Student: The target is a TonB C-terminal domain-containing protein from Flavobacteriaceae: MKLKLIYLTFIIGFLNISIVHSQADLKLAKKKNGKTVHFTMVDKTPFENDCDGESDDKERTKCLEKSLRDEILTLIEKDYEYSGEMYVWFTVDKKGNVTDIATKGFPSAPDFEKDIKKAVMELKLTKSTYRNRKANVRCYTRVLPEIISPKK

The starting design is a 64-residue minibinder: SIAEEIMEVLQAIFQEPMNYRDLYLNADDDEEEDEEEDEEQLRAALRYMLGMMIDFIERNVLNQ

How does it sit?

Tutor: Every structure and outcome here is predicted; nothing is measured. The binder has two helices joined by an acidic loop. On the first, Val9 and Ile13 rest on a patch of target strands formed by Tyr87, Trp89 and Phe106, while Glu16 pairs with target Arg138. On the second, Gln41 meets target Val37 and Met41, Tyr48 lies against target His38 and Phe39, and Phe56 joins the aromatic patch.

Residues belong to the binder unless I assign them to the target. This design remains the parent sequence until a candidate beats it.

Student: Give a verdict on Glu8Asp/Asp22Glu/Tyr24Leu: tighter, looser or the same binding?

Tutor: About the same, as predicted, so the parent sequence stays. The shorter Asp8 loses the salt bridge to target Lys104, and Glu22 keeps target Leu26 but not Lys30. Leu24 touches target Lys35 instead of Thr36 and Val37. Tyr20 gains a hydrogen bond to the backbone of target Thr36, which may compensate.

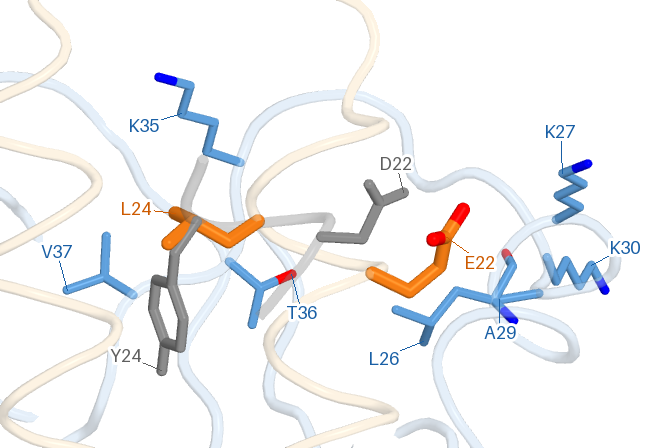
Asp22Glu and Tyr24Leu, with old side chains gray, new ones orange, and target residues including Leu26, Lys35 and Thr36 blue. These views use one predicted model apiece and draw its polar contacts as dashes; only those that persist from model to model count as bonds in the text.

Student: Gain, loss or no change from Gln11Phe/Phe14Trp/Tyr20Glu?

Tutor: A predicted loss, with no reliable pose. In the parent's first helix, Gln11 only grazes the target, Phe14 touches target Ile19, and Tyr20 lies against target Thr36 and hydrogen-bonds to target Arg138. Glutamate might suit that arginine's charge but cannot replace a ring's packing. The two bulkier residues could also be responsible.

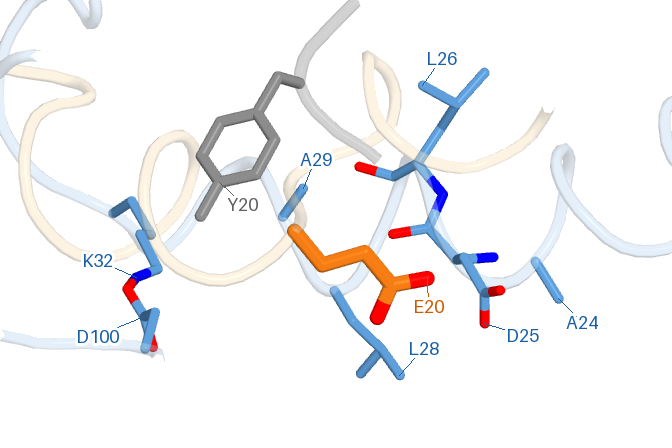
Tyr20Glu, overlaid on the parent's pose, with target Leu26, Ala29 and Lys32.

Student: Is it correct that Asn19Glu/Asp22Glu/Gln41Glu outperforms the parent sequence?

Tutor: No, it is predicted to do far worse, and its placement is uncertain. Asn19 has no steady partner, and Asp22Glu appears in an earlier neutral candidate, so suspicion falls on Gln41. Its amide hydrogen-bonds to target Tyr130 and the backbone of target His38. Glutamate has a similar shape, but adds charge and loses the hydrogen-bond donor.

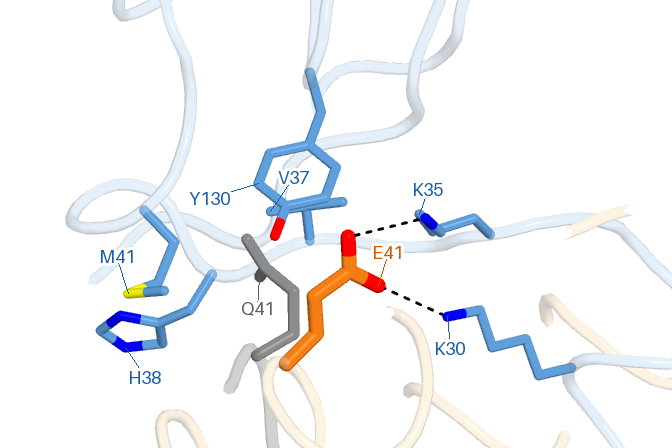
Gln41Glu with target Val37, His38, Met41 and Tyr130.

Student: Does Glu8Ser/Glu32Gln/Arg59Gln retain, exceed or fall short of the parent's binding?

Tutor: It is expected to fall short, and no dependable pose emerges. Glu32 in the loop has no regular contact, but Glu8 pairs with target Lys104, and Arg59 with target Glu85 and Glu146. Neutral replacements cannot form those salt bridges, which plausibly loosens both helices.

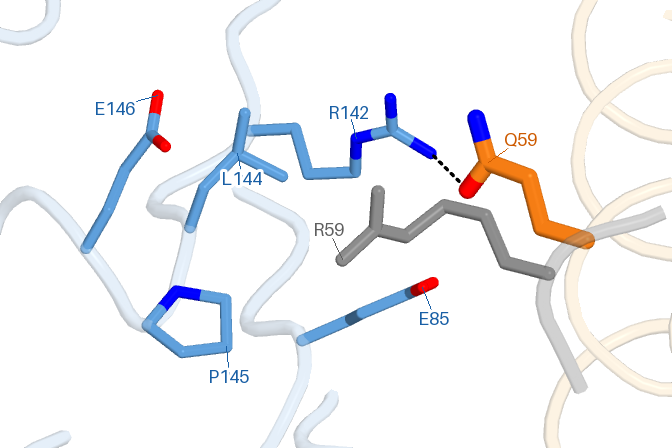
Arg59Gln with target Glu85, Arg142 and Glu146.

Student: Evaluate Gln15Glu/Gln41Glu/Val61Ile against the parent sequence.

Tutor: It probably underperforms, with no well-defined predicted complex. In the parent, Gln15 hydrogen-bonds to target Ser22, and Val61 touches target Tyr7. All three mutations look conservative, but another setback with Gln41Glu suggests that charge is unwelcome beside target Val37 and Met41.

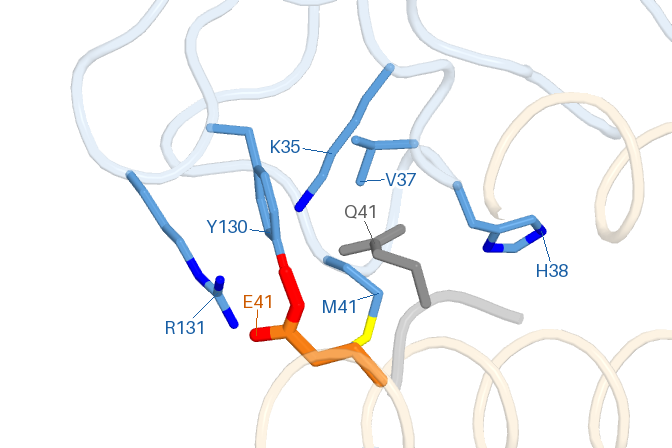
Gln41Glu with target Val37, Met41, Tyr130 and Arg131.

Student: True or false: Ile13Val/Glu31Gln/Tyr48Trp strengthens binding.

Tutor: False; predicted binding is much weaker, and the pose is unresolved. Tyr48 fits among target His38, Phe39, Thr61 and Tyr140 and hydrogen-bonds to target Glu65. Tryptophan is larger and lacks the hydroxyl, so it may fit poorly. Shortening Ile13 could also cost packing against target Tyr87 and Trp89, whereas Glu31 only brushes target Arg133.

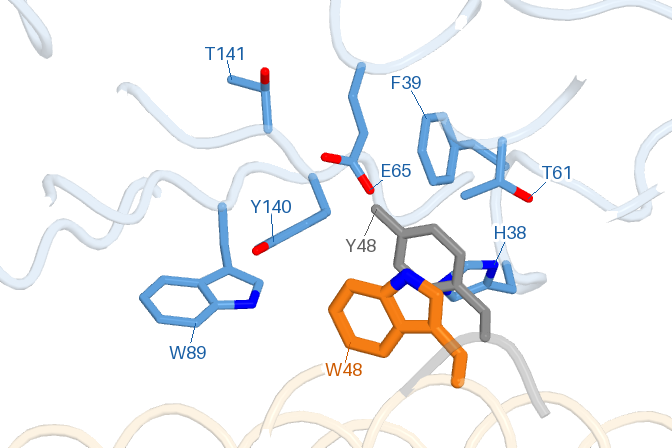
Tyr48Trp with target His38, Phe39, Glu65 and Tyr140.

Student: Tighter, looser or the same with Leu10Tyr/Asp22Ile/Gln41Val?

Tutor: Far looser in the prediction, with no trustworthy pose. Tyrosine adds bulk where Leu10 skims target Ile11, isoleucine removes an acid beside target Lys30, and valine cannot make Gln41's hydrogen bonds. Their effects cannot be separated here.

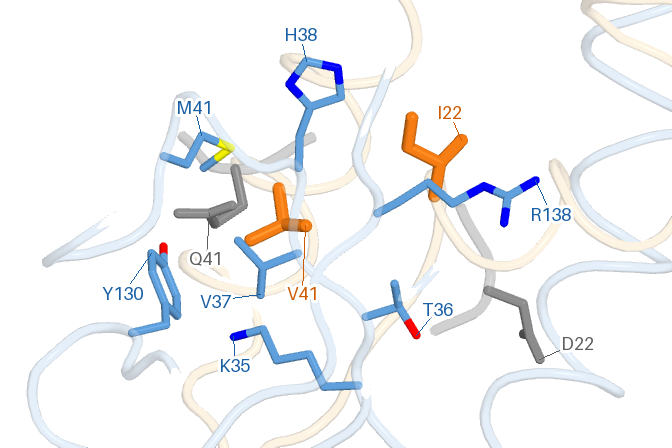
Gln41Val and Asp22Ile with target Thr36, Val37, Met41 and Tyr130.

Student: Is Phe14Tyr/Glu16Ala/Phe56Ser a gain, a loss or no change?

Tutor: A large predicted loss, leaving the binder without a clear position. Alanine removes Glu16's salt bridge to target Arg138, and serine removes the ring that covers target Glu85, Tyr87 and Phe106. Either seems more disruptive than adding a hydroxyl to Phe14 near target Ile19, though none is tested alone.

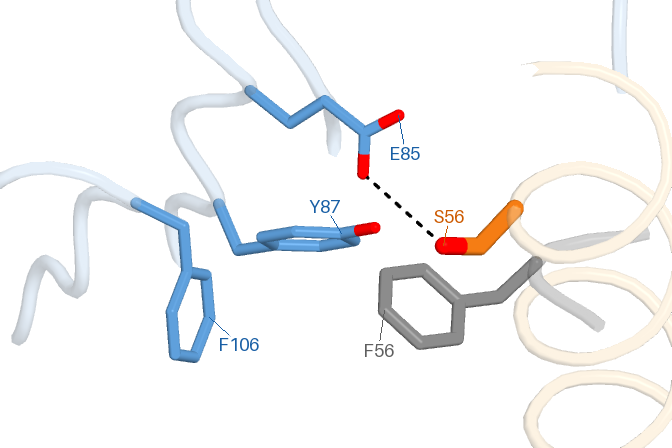
Phe56Ser with target Glu85, Tyr87 and Phe106.

Student: Does Ala27Gly/Asp28Glu/Gly51Asp outperform the parent sequence?

Tutor: Yes, it is predicted to, and it becomes the parent sequence. The direct contacts explain little: Gly27 touches target Lys35 more lightly than alanine, Glu28 has no steady partner, and Asp51 just reaches target Lys58.

Elsewhere, Leu23 gains a backbone-to-backbone hydrogen bond with target Thr36, Tyr24 bonds to target Tyr140, and Leu62 meets target Tyr7, although Ile13 leaves target Trp89. Perhaps glycine lets the loop settle while replacing Gly51 steadies the second helix.

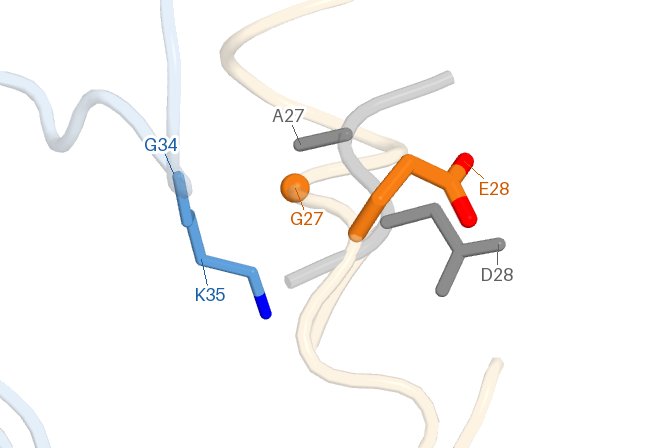
Ala27Gly and Asp28Glu with target Gly34 and Lys35.

Student: Does Asn19Leu/Tyr48Gln/Asn60Asp retain, exceed or fall short of this new parent's binding?

Tutor: It falls far short in the prediction, with no convincing pose. Asn19 has no steady contact to lose, but glutamine cannot fill the space of Tyr48's ring. Asn60 hydrogen-bonds to target Glu85, so aspartate there would bring two acids together. Lost packing and repulsion are both plausible causes.

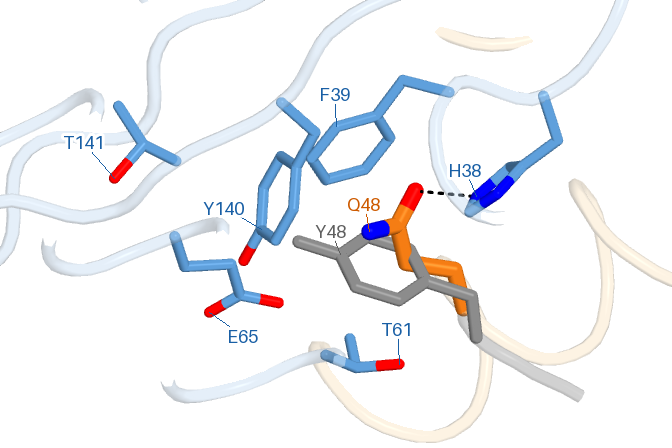
Tyr48Gln with target His38, Phe39, Glu65 and Tyr140.

Student: How does Tyr24Phe/Glu31Asp/Gln41Glu compare with the parent sequence?

Tutor: It probably underperforms by a wide margin, and its modelled placement is unreliable. Phenylalanine lacks the hydroxyl for Tyr24's bond to target Tyr140, while Glu31 has no steady partner. Gln41Glu again puts charge into a partly nonpolar site and remains a suspect.

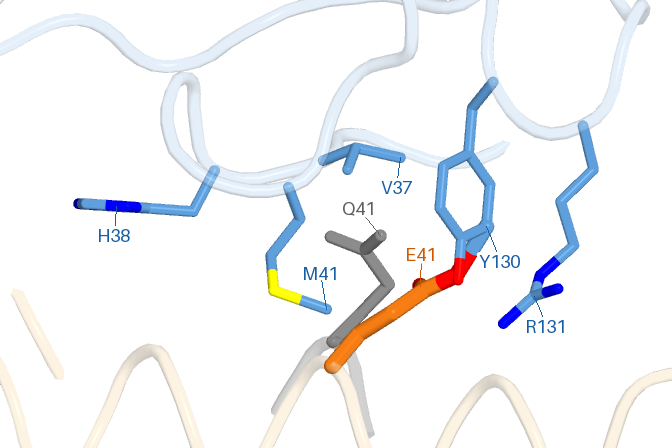
Gln41Glu with target Val37, His38, Met41 and Tyr130.

Student: True or false: Glu5Arg/Phe14Val/Asp22His strengthens binding.

Tutor: False; computed binding is far weaker, and the binder shifts. Arg5 keeps contact with target Phe106 and bonds to target Ser108, but brings positive charge near target Lys104. Val14 touches target Phe14 instead of Ile19, and His22 leaves target Lys30. Ile6, Met7 and Val9 also lose contacts, so repulsion and reduced bulk may be unseating the first helix.

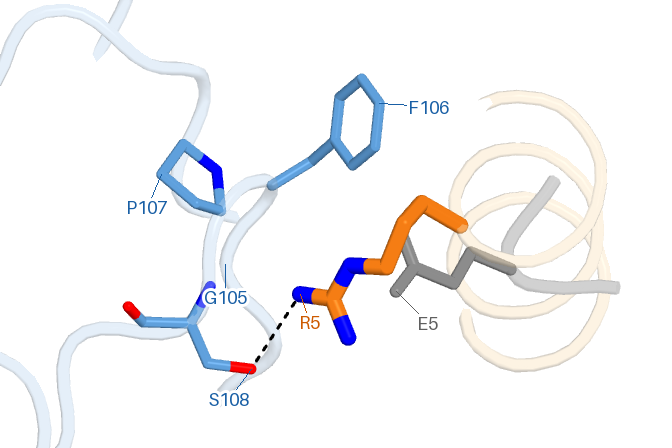
Glu5Arg with target Phe106 and Ser108.

Student: Your verdict on Phe14Lys/Ala44Phe/Met52His: tighter, looser or the same?

Tutor: Much looser, by prediction, with no settled pose. Each mutation alters a nonpolar contact. Lysine brings charge toward target Ile19, phenylalanine may crowd target Met41, and histidine replaces a flexible methionine against target Tyr87 and Arg142. Any could contribute.

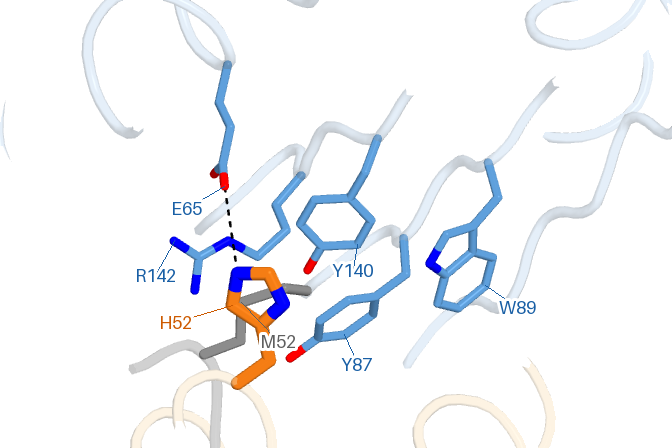
Met52His with target Tyr87, Trp89 and Arg142.

Student: Gain, loss or no change from Val9Met/Tyr24Phe/Gln41Glu?

Tutor: A large predicted loss, and the complex is poorly defined. Tyr24Phe and Gln41Glu again threaten the hydrogen bonds to target Tyr140 and His38. Methionine may also be too long for Val9's place among target Tyr87, Lys104 and Phe106, but the other two fare badly without it.

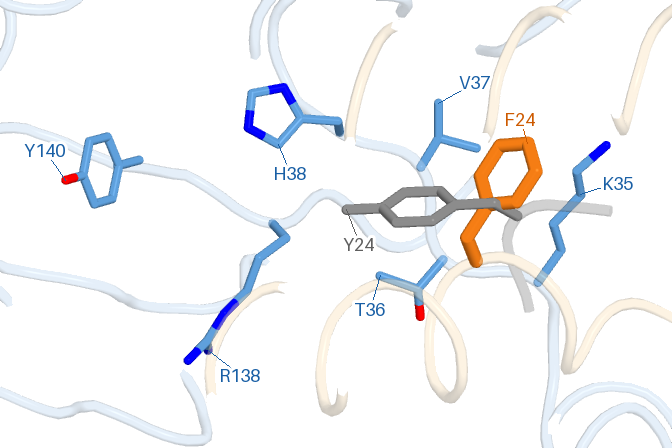
Tyr24Phe with target Thr36, His38, Arg138 and Tyr140.

Student: Is it fair to say that Pro17Ala/Tyr24Leu/Gln41Val outperforms the parent sequence?

Tutor: Yes, by a large predicted margin, and it becomes the parent sequence. Val41 gives up glutamine's hydrogen bonds but still nestles against target Val37, Met41 and Tyr130, which suit a nonpolar side chain. Leu24 loses most of tyrosine's contacts, while Tyr20 gains packing and a hydrogen bond to the backbone at target Thr36. Ile13 trades target Tyr87 for Trp89, and Met7 and Val9 lose some packing.

Position 17 has no steady contact before or after, but removing proline may regularize the first helix. Since Tyr24Leu and Gln41Val also occur in candidates that do not improve, the gain may depend on Ala17 or on the combination.

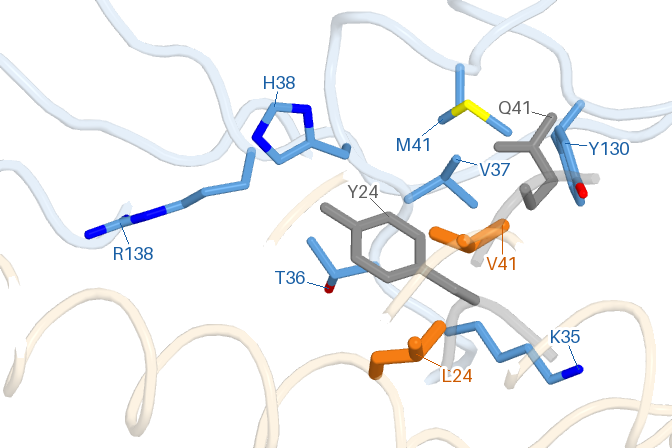
Gln41Val and Tyr24Leu with target Thr36, Val37, Met41 and Tyr130.

Student: Does Asn19Ser/Glu33Asn/Glu39Leu retain, exceed or fall short of that parent's binding?

Tutor: It is predicted to fall short. Asn33 loses the loop's salt bridge to target Lys35, Leu23 loses its backbone bond to target Thr36, and Ile57 leaves target Tyr7. Positions 19 and 39 have little or no target contact, so a less securely held loop is a reasonable guess.

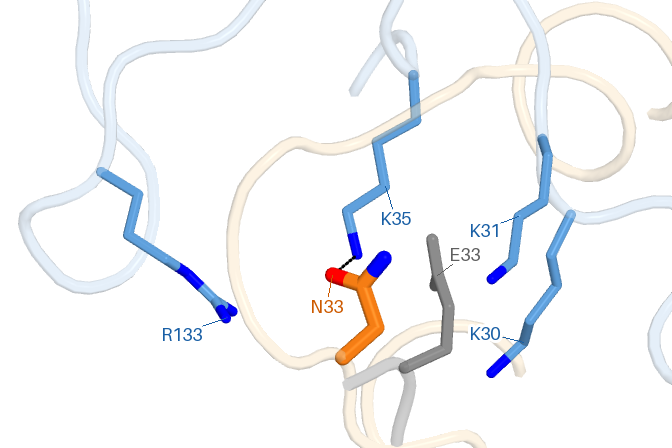
Glu33Asn with target Lys35 and Arg133.

Student: Evaluate Glu5Asp/Gly27Ala/Glu33Asp against the parent sequence.

Tutor: It probably matches it in predicted binding and is not carried forward. Asp5 still touches target Phe106. The shorter Asp33 loses the bridge to target Lys35, and binder Phe14 and Ile57 lose contacts, but Ala27 sits more closely against target Gly34 and Lys35, possibly offsetting that.

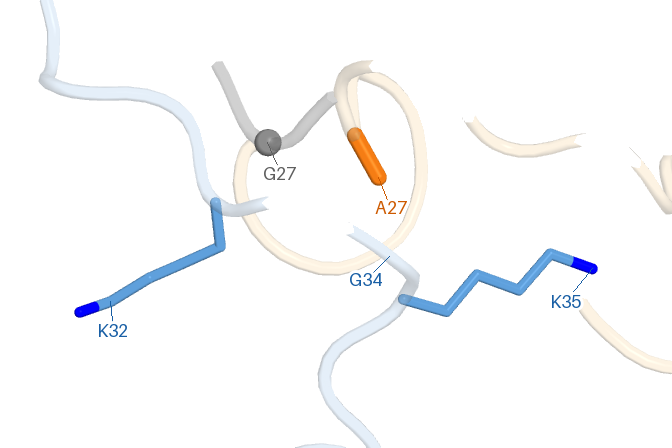
Gly27Ala with target Lys32, Gly34 and Lys35.

Student: True or false: Tyr20Leu/Leu24Pro/Glu28Asp strengthens binding.

Tutor: False; modelled binding is far weaker, and the pose moves. Tyr20 lies along target Thr36, Val37 and His38, hydrogen-bonding to that strand's backbone, whereas leucine keeps only the contact with target Arg138. Asp28 loses a backbone bond to target Gly34. Pro24 gains one to target Asn136 but may distort the helix. Val41 also parts from target Met41, suggesting that the disturbance spreads.

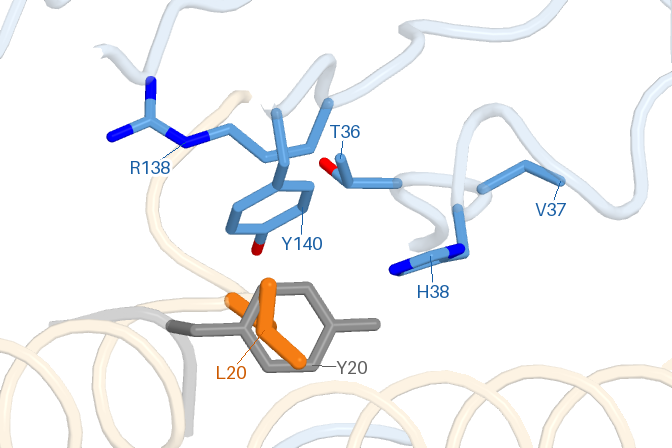
Tyr20Leu with target Thr36, Val37, His38 and Arg138.

Student: Which design is best overall?

Tutor: The one combining Ala27Gly/Asp28Glu/Gly51Asp with Pro17Ala/Tyr24Leu/Gln41Val. It is predicted to bind far better than the start, with a confidently modelled interface.

Its sequence is: SIAEEIMEVLQAIFQEAMNYRDLLLNGEDDEEEDEEEDEEVLRAALRYMLDMMIDFIERNVLNQ

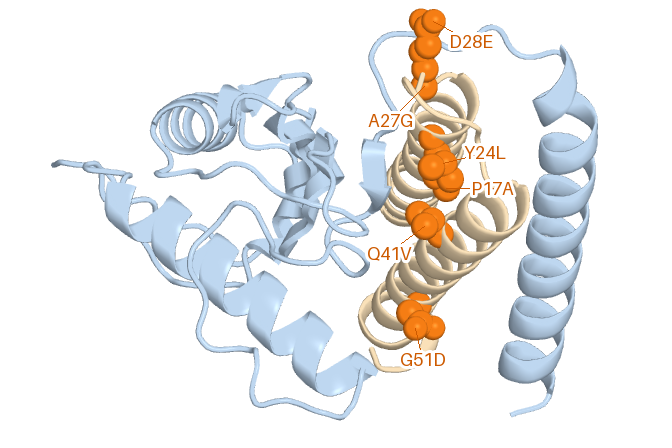
The final complex, with the target pale blue, the binder pale orange, and side chains that differ from the start as orange spheres.

Student: What does this target want from a binder?

Tutor: The mutations come in groups, so single-position lessons are inferences. The predictions favor tyrosines that both pack and hydrogen-bond: Tyr20 along the target strand from Thr36 to His38, and Tyr48 reaching target Glu65. They favor nonpolar Val9, Ile13, Met52 and Phe56 over target Tyr87, Trp89 and Phe106, and compact, uncharged residues at 41 and 44 beside target Met41.

Around that core, they favor complementary charges: Glu8, Glu16, Glu33 and Asp55 facing target Lys104, Arg138, Lys35 and Arg142 respectively, and Arg59 facing target Glu85. A first helix free of proline also appears to help.

They argue against glutamate at 41, positive charge near target Lys104, an acid beside target Glu85, and replacing the binder's aromatic residues at 14, 20, 48 or 56.